# A minibinder against a DUF3806 domain-containing protein from Alteromonadales

Target sequence: MAEGRFLNYQDAHPQALISIEKASLQTINDFKEYGIKEFGYDEASIKILSDIITTERTHYSENAKKILPNIWGAYLGNTIIKNFGGKWVKYDNQYVVIVGVEKPHICFPIQKVHKHILNGKIDSIYAFYLSTRKINEELSTE

Starting binder: LIIINDNDNDDDDDDDDDASNKFFDLLEILYKRLAGDGDDDDDKSKKKKSEEIIDLLFKLIKQLFKEAMKNFL

All structures and changes in binding described here are computed, and none has been confirmed by measurement.

## The N-terminal strand and second helix

Carrying I3K/N5L, the binder probably binds no differently from the starting sequence, our initial working design. Binder position 3 trades a backbone hydrogen bond with target P104 for one with I106, and the lysine reaches target L139. Binder L5 keeps the contact with target I135 and adds H105 and T132. Strand pairing uses the main chain, which may explain the tolerance.

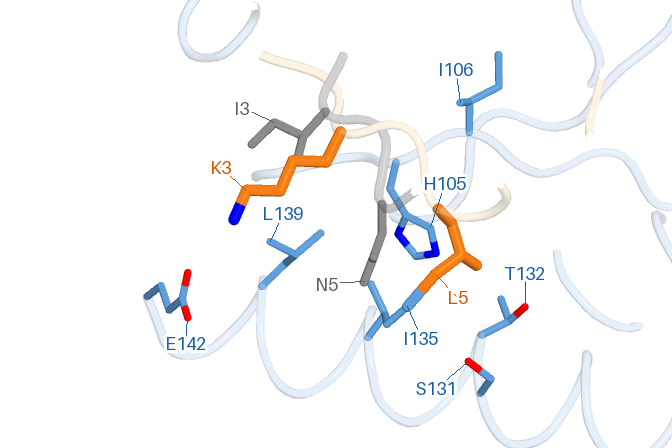
I3K/N5L near target H105, I106, I135 and L139, with old side chains gray, new ones orange and target residues blue. Throughout, dashed lines are the polar contacts of just the one model drawn; a bond that most other predictions lack is treated as absent in the text.

Relative to the working design, I2N/D13G makes the predicted interaction neither stronger nor weaker. Binder I2 lies against target L7, Y9, I98, P104 and H105, whereas asparagine only grazes P104. Binder position 13 engages nothing consistently, before or after. The contacts do not explain why shedding so much hydrophobic packing goes unpunished.

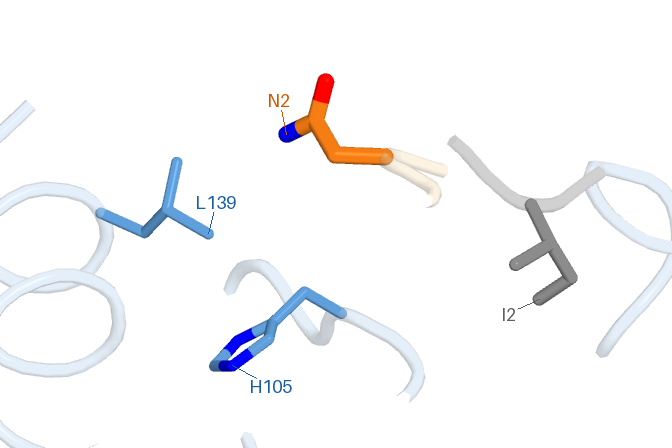
I2N, with the old binder laid onto the new pose, near target H105 and L139.

Basically, I2V/F65L pushes predicted binding downward. Binder V2 retains only target P104. In the second helix, F65 sits among target D30, F31, Y34 and W72, while leucine reaches just L68, and binder M69 loses its backbone hydrogen bond to Y34. Since the previous mutant tolerates a similar loss at position 2, I suspect the missing aromatic ring, though F65L is not tested alone.

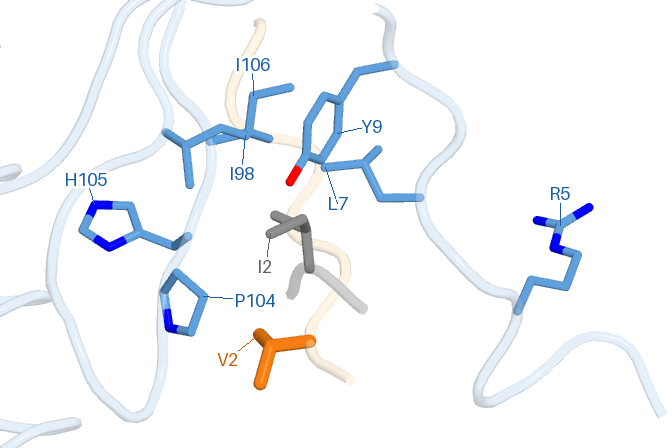
I2V beside target L7, Y9, I98, P104 and H105.

## The acidic stretch and the helix ends

Scoring of D10E against the target places its predicted binding level with the working design. Binder D10 only brushes target K115, and glutamate finds no lasting partner, although binder D8 picks up target F128. The same charge on a longer arm seems to matter little in this loop.

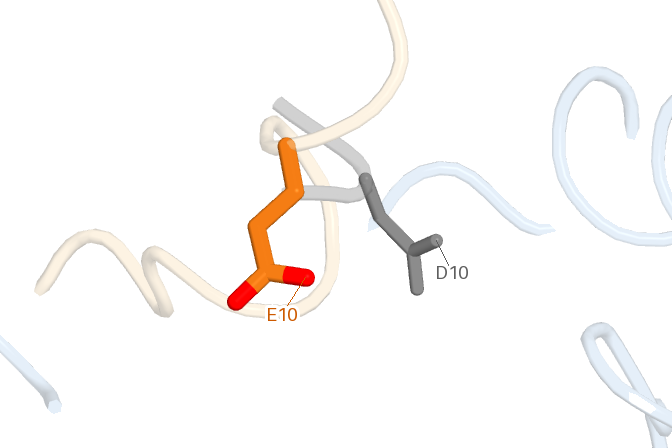
D10E, with the old binder laid onto the new pose and no target residue close enough to draw.

Once D16V is introduced, the binder is expected to hold the target as before. The aspartate, early in the binder's first helix, has no regular partner. Valine rests against target H114, but that contact is apparently too peripheral to count.

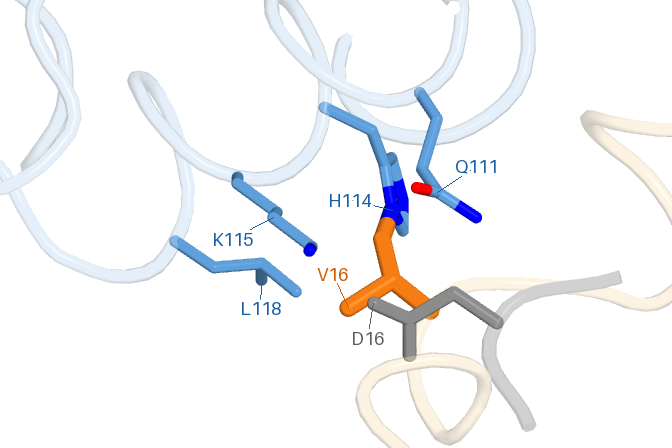
D16V near target Q111, H114, K115 and L118.

Carrying D16K, the binder is probably no stronger or weaker than the working design. Where aspartate is unengaged, lysine just skims target Q111. Acidic, hydrophobic and basic side chains thus fare alike here, suggesting a largely exposed position.

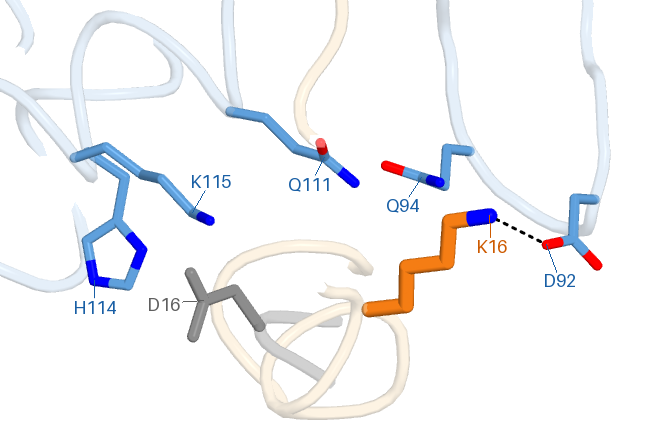
D16K near target D92, Q94, Q111, H114 and K115.

Relative to the working design, D11Q leaves the modelled interaction unchanged in strength. Neither side chain settles against the target, so this loop charge looks dispensable.

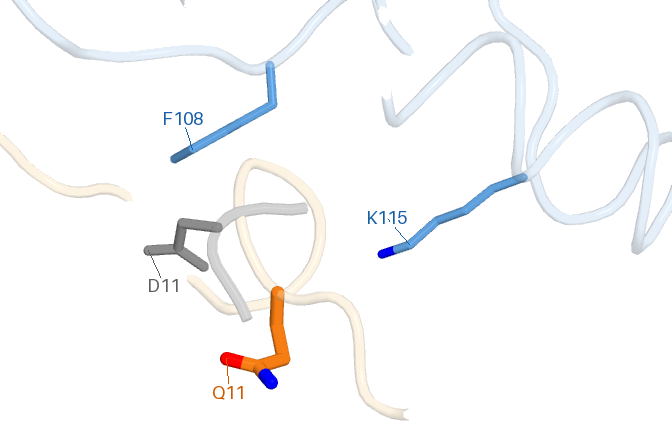
D11Q with target F108 and K115.

Basically, D6N/N71R moves predicted binding nowhere. Binder position 6 stays free of the target. Binder N71 only glances off target E56 and H59, while the longer arginine lies against H59 and hydrogen-bonds to it. Binder M69 meanwhile loses its backbone bond to target Y34, so gain and loss may cancel.

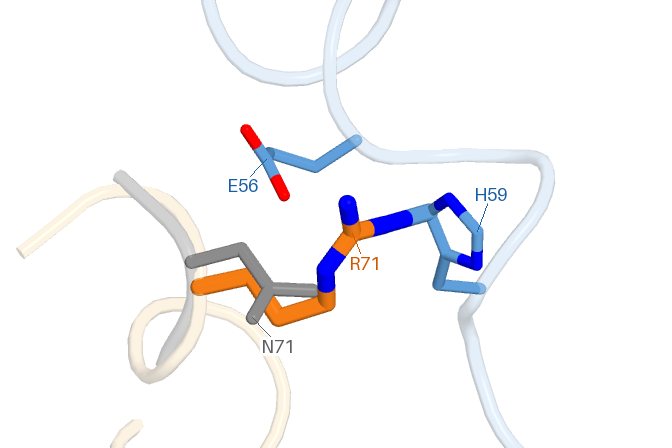
N71R beside target E56 and H59.

## The faces of the two helices

Scoring of F24E/Y31K places its predicted binding far below the working design. Binder F24 normally nestles among target S19, I20, A23, N70, Y95 and I110, and binder Y31 leans on target Q15. The mutant cannot be placed reliably, so there are no new contacts to read. Burying a carboxylate in the phenylalanine's largely nonpolar pocket should be costly, but the two substitutions cannot be separated.

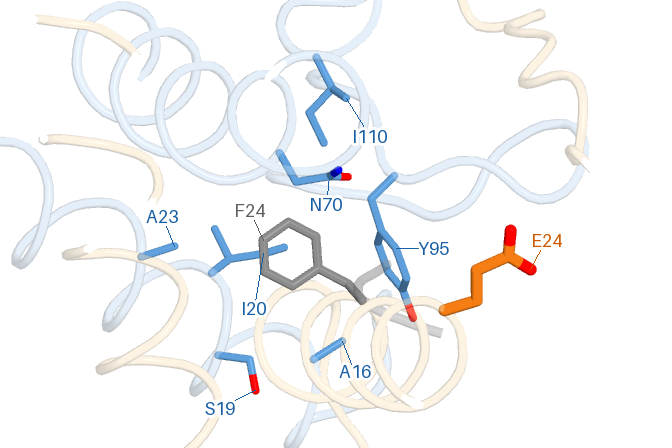
F24E, with the mutant laid onto the earlier design's pose, among target S19, I20, A23, N70, Y95 and I110.

Once K32S is introduced, the binder is predicted to bind more tightly, and this mutant becomes the working design. The lysine has no consistent partner, and serine only brushes target H13 and Q15. The larger changes lie elsewhere: binder D25 hydrogen-bonds to target Y95, while binder L27 and E28 meet target S19 and A16, respectively. Binder I54 and D55 release target K22, and binder S20 loses its backbone bond to target N70. Perhaps removing a long, charged side chain lets the first helix settle differently.

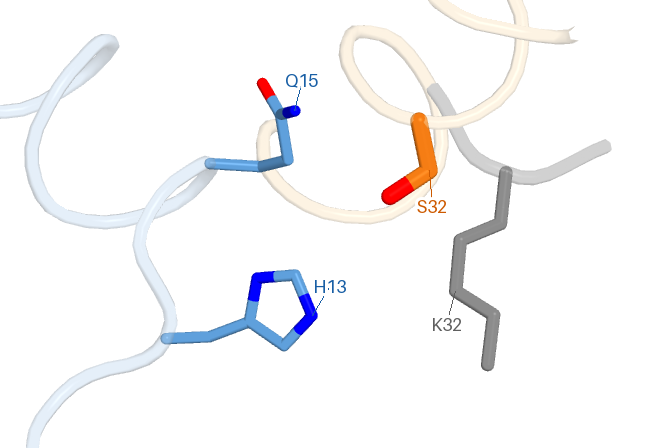
K32S beside target H13 and Q15.

Carrying L27M/I61V, the binder probably matches the working design in affinity. Methionine meets target S19 just as leucine does. The shorter binder V61 keeps target I71 but loses I67, which binder L60 picks up, and the bond from binder D25 to target Y95 disappears. Both substitutions stay hydrophobic, and a neighbor may be covering for the trimmed side chain.

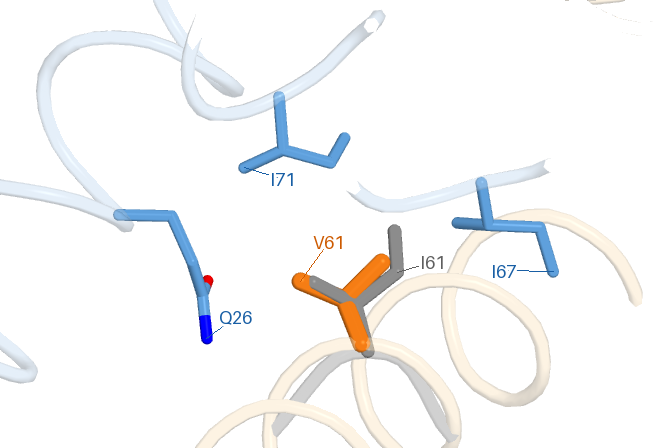
I61V near target Q26, I67 and I71.

Relative to the working design, F24W/M69Y makes the predicted interaction much weaker. Binder W24 keeps most of the pocket and hydrogen-bonds to target N70, but loses target A23. Binder Y69 meets target F31, Y34 and I52, as methionine does. However, binder F65 leaves target F31 and Y34, and binder D25 loses target Y95. The extra bulk plausibly unseats neighboring contacts, although either substitution could be responsible.

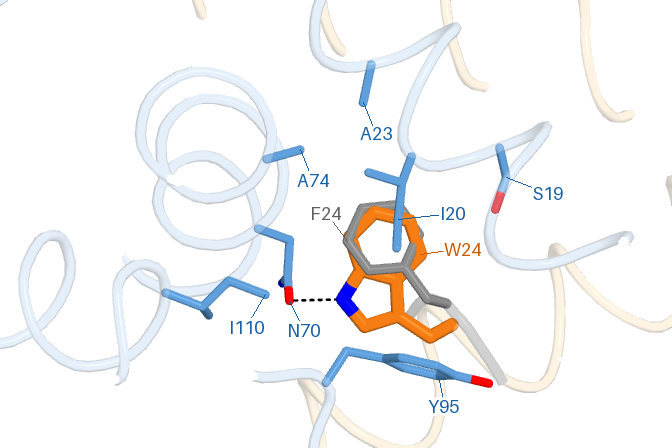
F24W among target S19, I20, A23, N70, Y95 and I110.

Basically, D16V, now tried with S32 present, shifts predicted binding neither up nor down. Valine again replaces an unengaged aspartate and reaches target H114, and binder N21 gains target N93, again without apparent benefit.

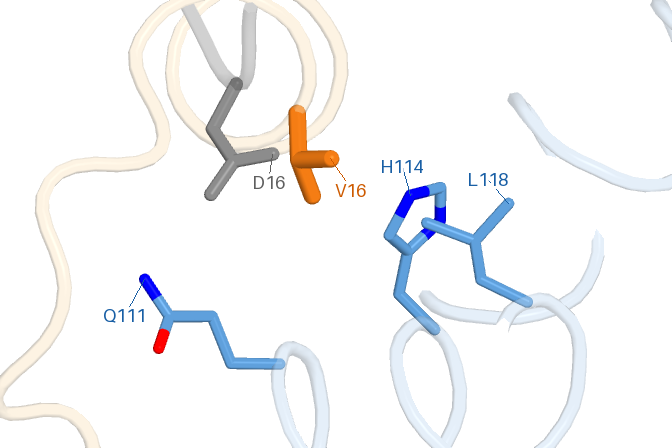
D16V near target Q111, H114 and L118.

## The strand and helices together

Scoring of I4M/S20I places its predicted binding above the working design, and both substitutions are carried forward. Binder M4 preserves the backbone pairing with target E3 and the contacts with R5 and L7, and extends to I106. Binder S20 only grazes target N70, whereas isoleucine fits against target K66, P69 and H114 and restores the backbone hydrogen bond to N70. Both substitutions add nonpolar contact, a likely source of the gain, but neither is isolated.

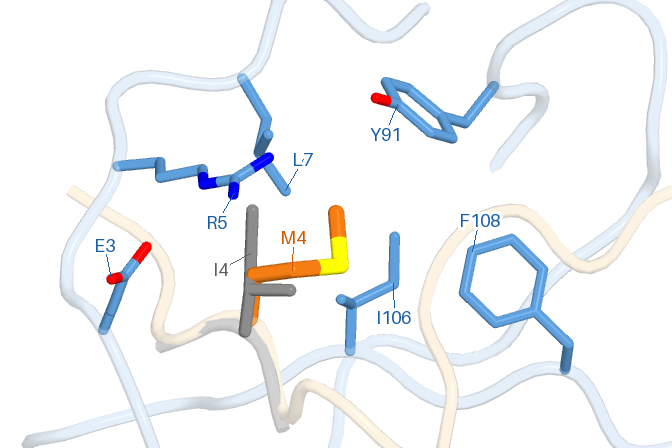
I4M beside target E3, R5, L7 and I106.

Once L64A/K70R is introduced, the binder is expected to hold the target more loosely. Leucine at binder position 64 covers target N63, A64 and I67, while alanine touches target A64, I67 and L68 with far less side chain. Binder R70 reaches target H59, where lysine had no partner. Elsewhere, binder Y31 loses its packing with target I18, and binder F72 its backbone bond to target Y34. Thinner hydrophobic packing is a reasonable explanation, though the arginine may contribute.

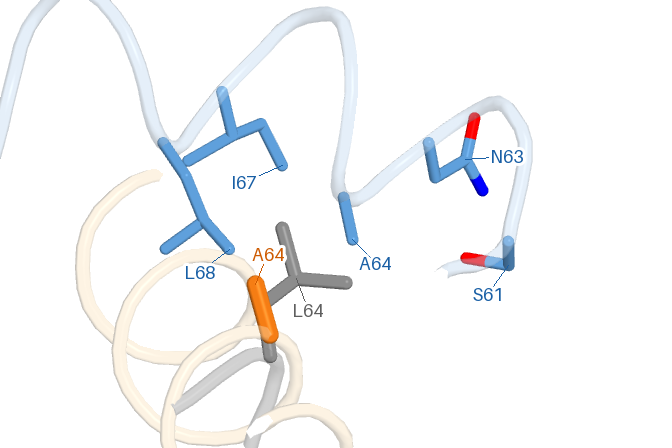
L64A near target N63, A64, I67 and L68.

Carrying M4N/F58E, the binder is probably about as strong as the working design, which stays unchanged. Asparagine gives up the methionine's contacts, and binder I2 loses target R5, L7 and I98. Binder E58 retains the backbone bond to target Q26 but not the ring's packing against K22, A23 and Q26. Binder Y31, L60 and L64 gain target K22, I67 and L68, respectively, but the contacts do not clearly account for such tolerance.

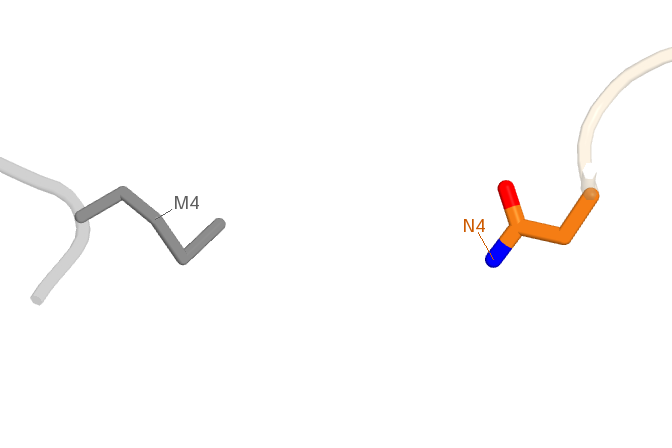
M4N, with the old binder laid onto the new pose and no target residue close enough to draw.

## What this target wants

The best design carries I4M/S20I/K32S. It is predicted to bind far better than the starting binder, with a confidently modelled interface.

Final binder: LIIMNDNDNDDDDDDDDDAINKFFDLLEILYSRLAGDGDDDDDKSKKKKSEEIIDLLFKLIKQLFKEAMKNFL

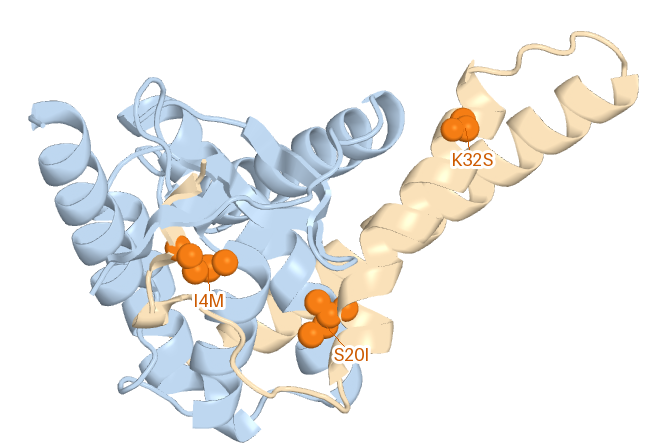
The final complex, with the target pale blue, the binder pale orange and side chains that differ from the start as orange spheres.

The predictions favor hydrophobic side chains of the right size on both binder helices. On the first, keep F24 in the pocket lined by target I20, A23, Y95 and I110, with Y31 farther along, isoleucine at 20 and a small serine at 32. On the second, keep L64 against target I67, and F65 and M69 against target F31 and Y34. The support for all of these except S32 comes from paired substitutions. Salt bridges from binder D25 to target K90, and from binder K62 to target D30 and E33, persist in the model but are untested.

The binder's strand pairs with the target through its backbone and seems more forgiving, with methionine at 4 favored only in company with I20. Substitutions tried at binder positions 6, 10, 11, 13 and 16 bring no predicted gain. The models argue against charging positions 24 and 31 together or enlarging 24 and 69 together, and they advise caution in shrinking 64 or 65.